The target was a putative transcriptional regulator from Gammaproteobacteria, or possibly one domain of it.

Target sequence: MIPKRLKEARLHAKLTQEKLGVLAGLEEATAYSRLSHYENGTHKPTFELVCEFARVLDVPECYFYIVDDQFAQDVLELFRRKKIG

Starting minibinder sequence: MTWEEFKKKLEELKEKLESAETAEEAEKLFSEIFKDEVDEEAFEKYEAAEDAVNYYAIEKEFTPENKQKLLEKLEKIIA

A model of the two together, with the target as the first chain:
Amino acid sequence: MIPKRLKEARLHAKLTQEKLGVLAGLEEATAYSRLSHYENGTHKPTFELVCEFARVLDVPECYFYIVDDQFAQDVLELFRRKKIG
Amino acid sequence: MTWEEFKKKLEELKEKLESAETAEEAEKLFSEIFKDEVDEEAFEKYEAAEDAVNYYAIEKEFTPENKQKLLEKLEKIIA
């Protein structure tokens, strides 16, 4: 998982690290610390947890794994068009 | 929380961080002080504070030098 993709999507959704973690199913007592470590790259979330982040942040799971910034944005825009219809 | 409430909480964080000796203490202080929803007006400055704590207390070792840098960063957010 690419940490800057998580941070960018979270900031776009205007969620704190703690709030994102709680919404993704983490315990409130550890949500901030775990999100901080995922966005710093010091810990790696499981793929299952990444899927919860994708659901909460309304982005495709693959967005978190695309290295190229422009292609990641292109995929995100395609996802948003298809969802709208 | 309003901008005035945010400033008050950030000053409280700075004060309590002076006596914090471990990264765990700093994390807990930040989480407890800022557990409420953050207003859109204060969100960008809250995120600057969140980034500073994450960097100097969690990503870097929470040394006295890094604690001082953290406090200076928080001071600039308030100013």

All structures and outcomes described here are model-based predictions, and none has been tested experimentally.

Following the binder mutations Phe30→Glu and Ile58→Met, predicted binding to the target was reduced. In the starting design, Phe30 in helix 2 lay against the target's Tyr32, and Ile58 in helix 3 against its His37. The variant could not be placed on the target with confidence. Exchanging an aromatic ring for a carboxylate may have removed useful nonpolar contact, but the two mutations could not be judged separately. The starting sequence remained the working design.

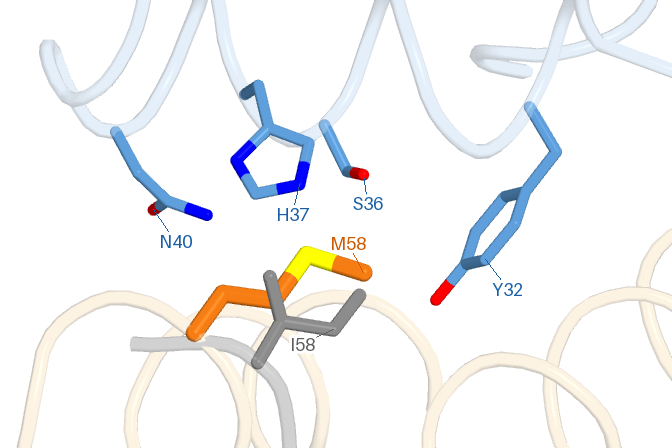
Ile58→Met near the target's Tyr32, Ser36, His37 and Asn40, with the old side chain in gray, the new one in orange and target residues in blue. Dashes in these pictures mark polar contacts in a single prediction; the text follows the consensus of the predictions, so the two can differ.

Versus the working design, the variant with Glu50→His and Glu59→Asp was predicted to bind worse. Glu50, in helix 3, had formed a salt bridge with the target's Arg10, and had both packed against its Gln17 and hydrogen-bonded to that residue's backbone. Glu59 had rested on the target's Asn40. No reliable complex emerged, perhaps because histidine could not replace the negative charge facing the arginine, although the shorter acid at position 59 may also have contributed.

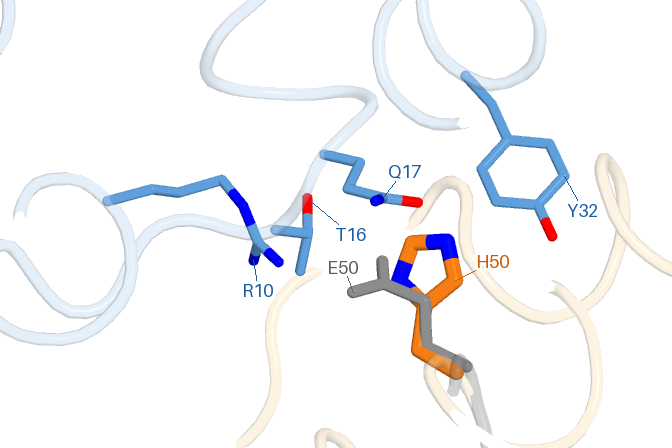
Glu50→His near the target's Arg10, Thr16, Gln17 and Tyr32, with the variant laid onto the earlier design's pose.

The pair Glu50→Tyr and Asp51→Trp tended to worsen modelled binding. These neighbouring acids in helix 3 had paired with the target's Arg10 and Lys7, respectively. The mutations removed both charges and put bulky rings in their place, and the binder's position became uncertain. Lost charge complementarity and crowding were both plausible causes.

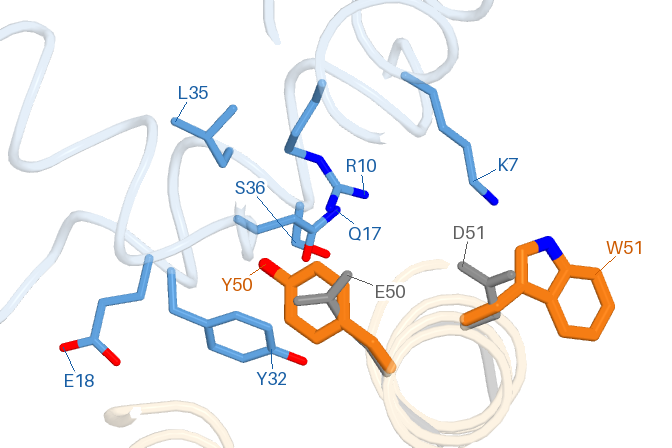
Glu50→Tyr and Asp51→Trp near the target's Lys7, Arg10, Gln17 and Tyr32, with the variant laid onto the earlier design's pose.

Once Val53→Leu was introduced, binding was expected to decrease relative to the working design. Val53, in helix 3, had only grazed the target's Tyr32, and the leucine variant gave no dependable binding geometry. So marginal a contact did not explain the result, though there may have been little room for a longer side chain.

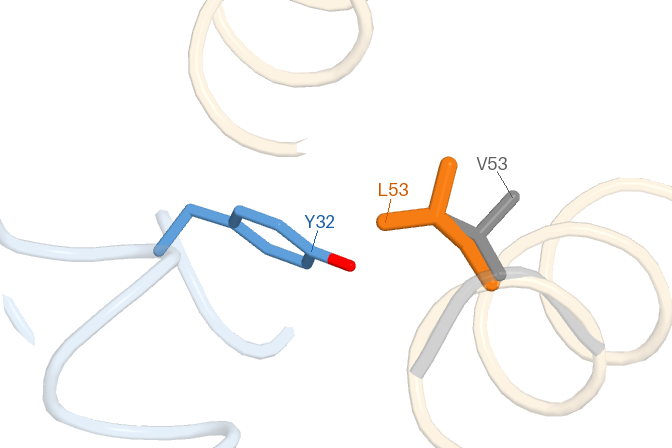
Val53→Leu beside the target's Tyr32.

The binder bearing Asp51→Gln was predicted to engage the target less tightly than the working design did. Glutamine can form hydrogen bonds, but it lacks the charge with which Asp51 had paired with the target's Lys7. This mutation alone left the complex poorly defined, suggesting that the site needed a short, negatively charged side chain and that polarity was not enough.

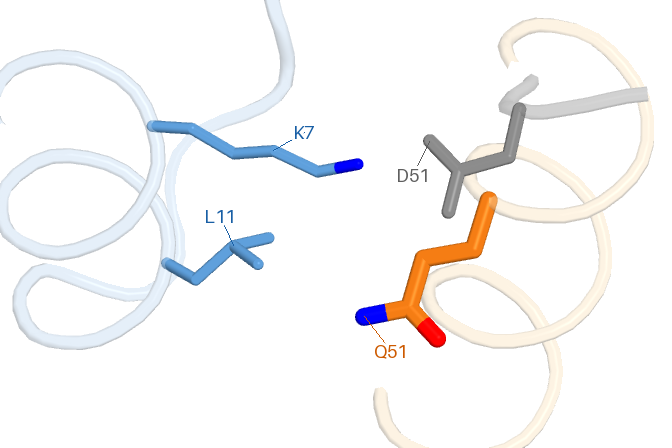
Asp51→Gln near the target's Lys7 and Leu11.

After Glu47→Lys, computed binding was weakened. Glu47, in helix 3, had formed a salt bridge with the target's Arg10 and lain against its Leu11. No trustworthy arrangement was found for the variant. The mutation both removed an ion pair and brought a positive charge towards the arginine, so repulsion was a reasonable explanation, and the result did not establish that the glutamate itself was required.

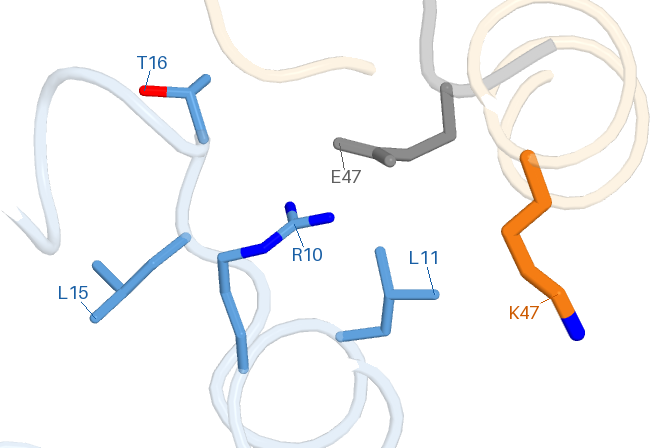
Glu47→Lys near the target's Arg10, Leu11, Leu15 and Thr16.

Compared with the working design, the variant carrying Phe30→Leu and Ile58→Leu was predicted to bind less well. Both positions stayed hydrophobic, yet the binder no longer docked convincingly. The flat ring that had met the target's Tyr32, or the β-branched side chain that had met its His37, may have supplied a shape that leucine could not reproduce. Which mattered more was unresolved.

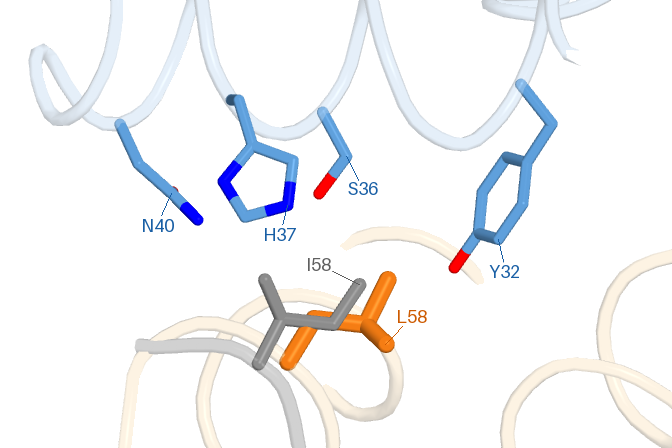
Ile58→Leu near the target's Tyr32, Ser36, His37 and Asn40, with the variant laid onto the earlier design's pose.

Glu50→Met, made on its own, tended to lower predicted binding. Methionine has roughly the reach of glutamate, but it can neither form a salt bridge with the target's Arg10 nor readily replace the hydrogen bond to the backbone of its Gln17. The variant had no well-supported placement. As in the earlier variants with histidine and tyrosine here, loss of the carboxylate was the likely problem.

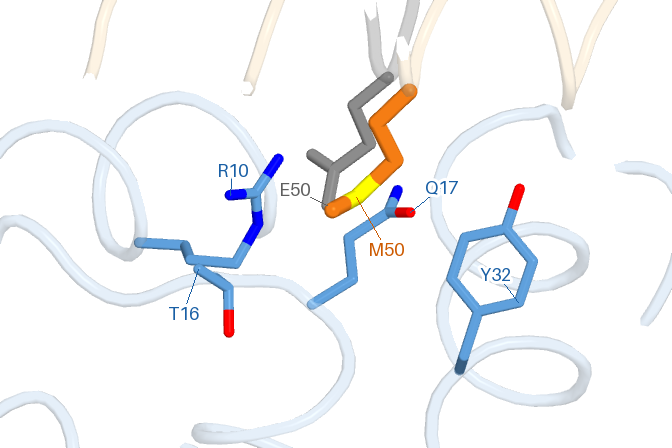
Glu50→Met near the target's Arg10, Thr16, Gln17 and Tyr32.

With Tyr46→His and Glu47→Thr in helix 3, binding was expected to increase relative to the working design. His46 lay against the target's Thr16, as the tyrosine had, whereas Thr47 gave up the salt bridge to its Arg10 and only brushed its Leu11. Elsewhere, the binder's Glu40 lost its packing against the target's Lys14, and the binder's Asn54 its hydrogen bond to the target's Tyr32. These losses did not account for the gain, and neither mutation could be credited alone. The acid at position 47 was evidently dispensable in this setting, which supported repulsion as the trouble with lysine. Both mutations entered the working design.

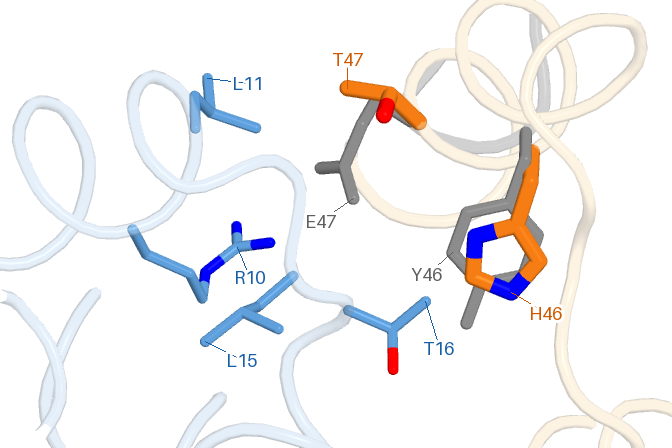
Glu47→Thr and Tyr46→His near the target's Arg10, Leu11, Leu15 and Thr16.

The binder carrying Phe30→Tyr and Glu37→Asp was predicted to hold the target less tightly than the new working design did. Tyr30 still met the target's Tyr32. Asp37, in the loop after helix 2, kept the salt bridge to the target's Lys19 but sat close to the like charge of its Glu18. The binder's Phe34 gained contact with the target's Tyr32, and the binder's Asn54 shifted from the target's Gln17 towards its Ser36 and Asn40. A hydrogen bond then present between the binder's Glu27 and the target's His37 was also lost. Either repulsion or this rearrangement could have been responsible, and neither mutation was kept.

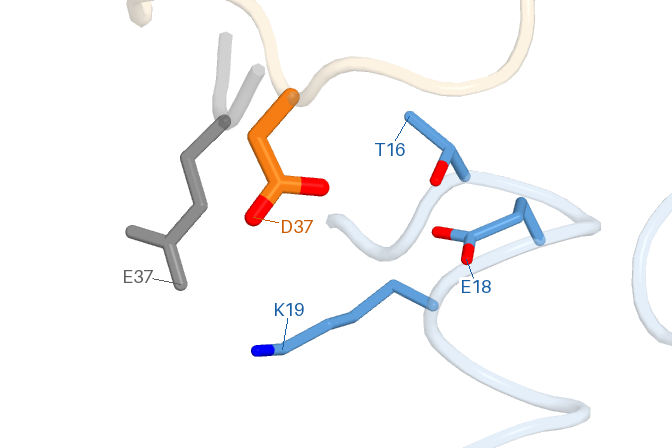
Glu37→Asp near the target's Thr16, Glu18 and Lys19.

Following Glu59→Asn, predicted binding was greatly enhanced. In the working design, this helix 3 glutamate made only glancing contact with the target's Asn40. The asparagine packed against that residue and hydrogen-bonded to it, while the binder's neighbouring Ile58 gained contact with the target's Ser36. A short neutral amide, able both to donate and to accept hydrogen bonds, appeared to suit this uncharged partner better than an acid did. The mutation was carried forward.

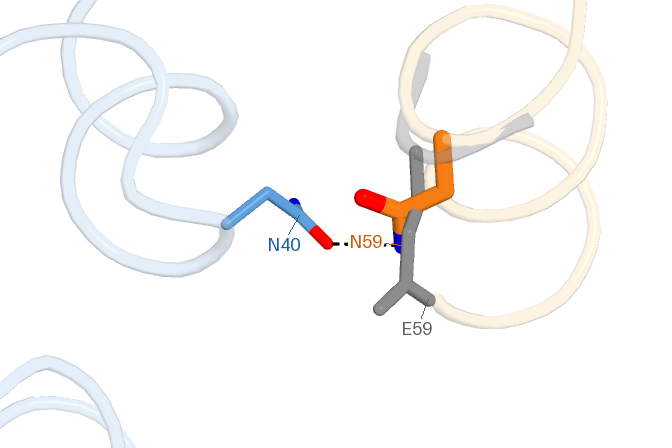
Glu59→Asn beside the target's Asn40.

Against the updated working design, the Ile33→Leu variant bound worse in the prediction. Neither side chain at this helix 2 position made persistent contact with the target, so the interface offered no direct explanation. An effect on the binder's own packing was possible.

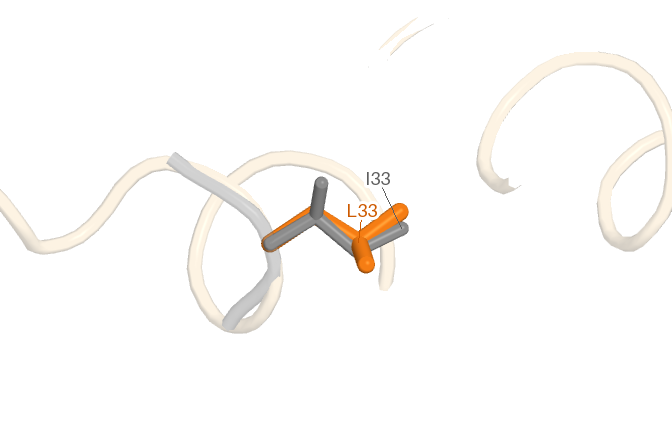
Ile33→Leu, with no target residue close enough to be drawn.

The combination of Glu50→Val and Asp51→Ser worsened modelled binding by a wide margin. It removed the salt bridges to the target's Arg10 and Lys7, along with the side chain that had hydrogen-bonded to the backbone of its Gln17, and no credible complex remained. Small replacements had now fared poorly here, as large ones had, which pointed to the missing carboxylates more than to crowding.

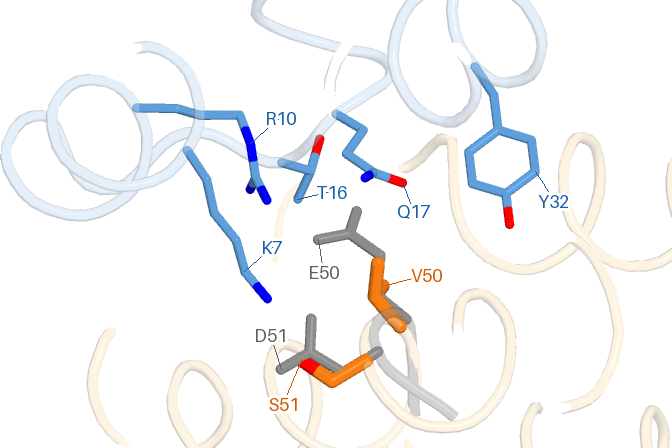
Glu50→Val and Asp51→Ser near the target's Lys7, Arg10, Gln17 and Tyr32, with the variant laid onto the earlier design's pose.

Once Glu27→Asn and Ala42→Val were in place, binding was expected to rise above that of the working design. Glu27, in helix 2, had been hydrogen-bonded to the target's His37, whereas Asn27 both hydrogen-bonded to and packed against the target's Tyr32. Position 42, in helix 3, had no lasting contact with the target before or after. The amide's fit against the tyrosine was the more visible explanation, but an indirect contribution from the valine could not be excluded. Both mutations were retained.

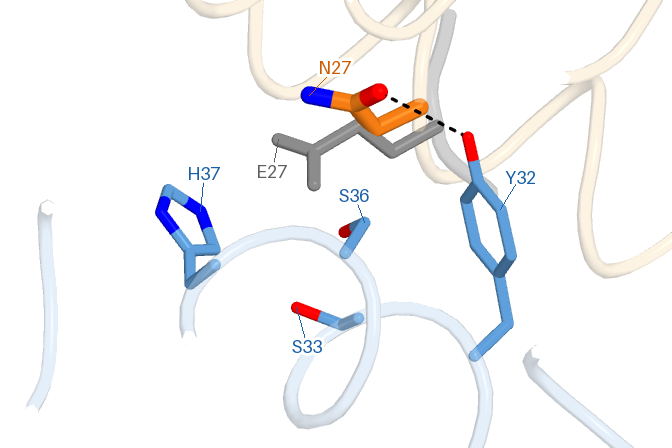
Glu27→Asn near the target's Tyr32, Ser33, Ser36 and His37.

The binder bearing Asn54→Ser was predicted to engage the target far less tightly than the working design did. By this stage Asn54, in helix 3, was hydrogen-bonded to the target's Gln17, Tyr32 and Asn40. With serine, the binding mode could no longer be assigned reliably. A short hydroxyl side chain probably lacked the reach and bonding capacity with which the amide had linked these separate parts of the target.

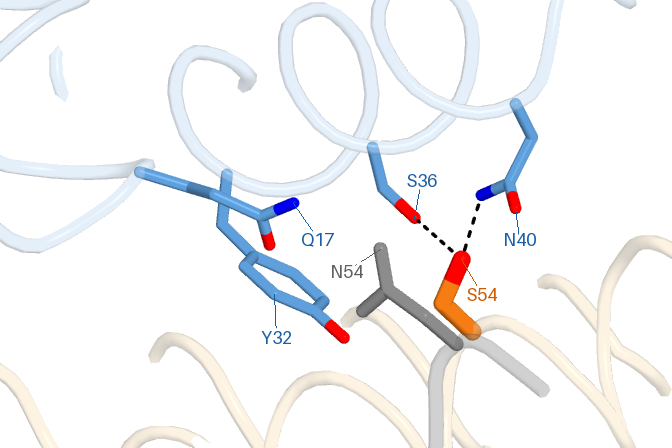
Asn54→Ser near the target's Gln17, Tyr32, Ser36 and Asn40.

Following Ser31→Gly, computed binding to the target was strengthened. Ser31, in helix 2, had packed against the target's Tyr32, which the glycine scarcely reached. At the same time, the binder's Asn27 gained a hydrogen bond to the target's Ser36. Glycine usually costs a helix some stability, but removing the side chain may have let this one settle more favourably against the target. Gly31 became part of the working design.

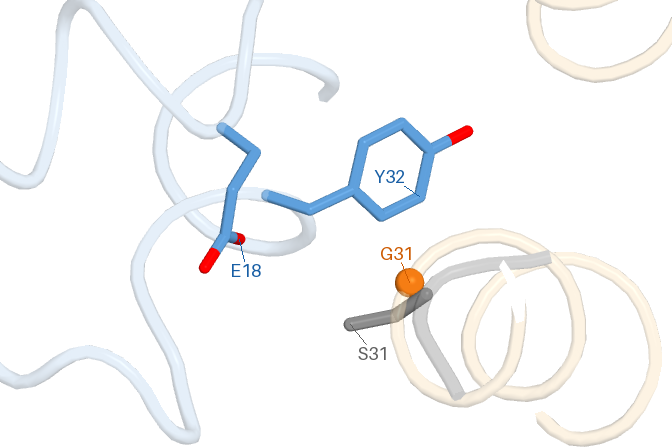
Ser31→Gly near the target's Glu18 and Tyr32.

Versus the working design, the variant with Lys35→Leu and Ile58→Phe was predicted to bind more weakly. The loop residue Lys35 had lightly touched the target's Glu18, Glu28 and Ala29, and the leucine made similarly faint contact with its Thr16 and Glu18. Phe58 kept the isoleucine's contacts with the target's Ser36, His37 and Asn40 and also reached its Thr42. The binder's Phe34 gained packing on the target's Glu18 and Glu28, and the binder's Phe43 traded the target's Leu11 for its Thr16. However, the binder's Glu37 lost its packing and salt bridge with the target's Lys19. The added contacts apparently did not make up for those lost, and both mutations were set aside.

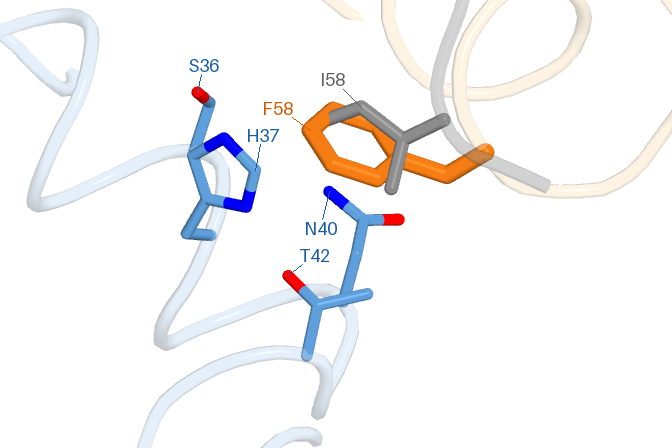
Ile58→Phe near the target's Ser36, His37, Asn40 and Thr42.

Gly31→Ala together with Lys35→Leu tended to reduce predicted binding. Ala31 restored packing against the target's Tyr32, Leu35 settled on its Thr16, and the binder's Phe34 met its Glu18. The hydrogen bond from the binder's Asn27 to the target's Ser36 disappeared, consistent with its needing the space left by glycine. The binder's Glu37 again parted from the target's Lys19. Because that loss occurred in both variants containing Leu35, the leucine may have displaced the loop, although it was never examined alone.

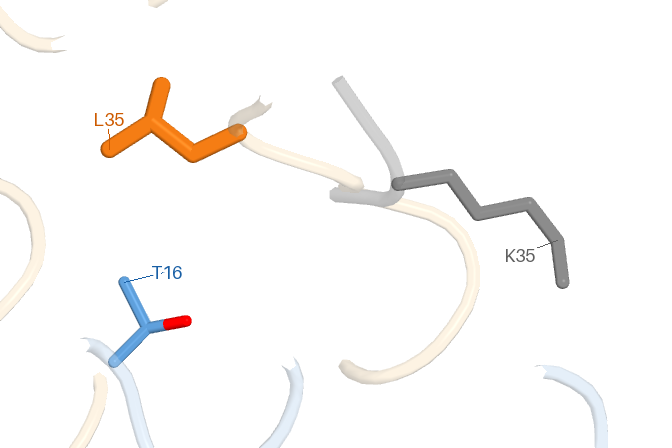
Lys35→Leu beside the target's Thr16, with the old binder laid onto the new pose.

With Glu40→Pro, binding was expected to stay about level with the working design. The binder's Glu40, in helix 3, had only skimmed the target's Lys14, and the proline made no sustained contact. There was little interaction to lose, and proline is often tolerated near the start of a helix. The mutation was not adopted.

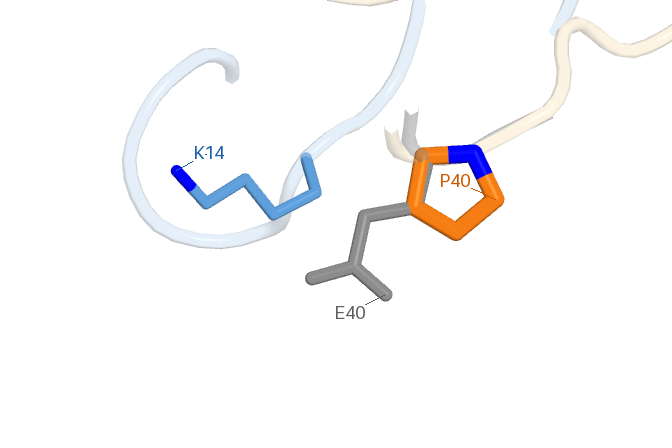
Glu40→Pro near the target's Lys14.

The best design overall carried Glu27→Asn, Ser31→Gly, Ala42→Val, Tyr46→His, Glu47→Thr and Glu59→Asn. It was predicted to bind far better than the starting design, through a confidently modelled interface.

Final sequence: MTWEEFKKKLEELKEKLESAETAEEANKLFGEIFKDEVDEEVFEKHTAAEDAVNYYAINKEFTPENKQKLLEKLEKIIA

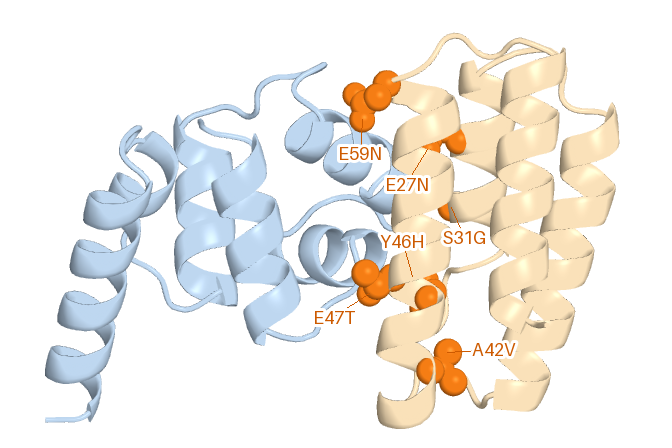
The whole final complex, with the target in pale blue, the binder in pale orange and the side chains that differ from the start as orange spheres.

Taken together, the predictions favoured a binder whose helix 3 presented carboxylates at positions 50 and 51, with glutamate facing the target's Arg10 and Gln17 and aspartate facing its Lys7. They also favoured neutral amides along the adjoining polar surface: Asn54 linking the target's Gln17, Tyr32 and Asn40, Asn59 meeting its Asn40, and, with less direct evidence, Asn27 meeting its Tyr32 and Ser36. Glycine was preferred at position 31, apparently for the room it left.

Around these residues, the best model placed the binder's Phe30 on the target's Tyr32, Phe43 on the target's Leu11, Lys14 and Leu15, His46 on the target's Thr16, and Ile58 on the target's Ser36, His37 and Asn40. In the binder's loop, Glu37 paired with the target's Lys19. The predictions argued against removing either helix 3 carboxylate at 50 or 51, shortening Asn54, placing a positive charge at position 47, or putting leucine at position 33 or 53. Replacements of Phe30, Lys35 and Ile58 were also disfavoured, though only in paired mutations, and extra nonpolar contact brought no predicted benefit where it came at the expense of the loop's salt bridge.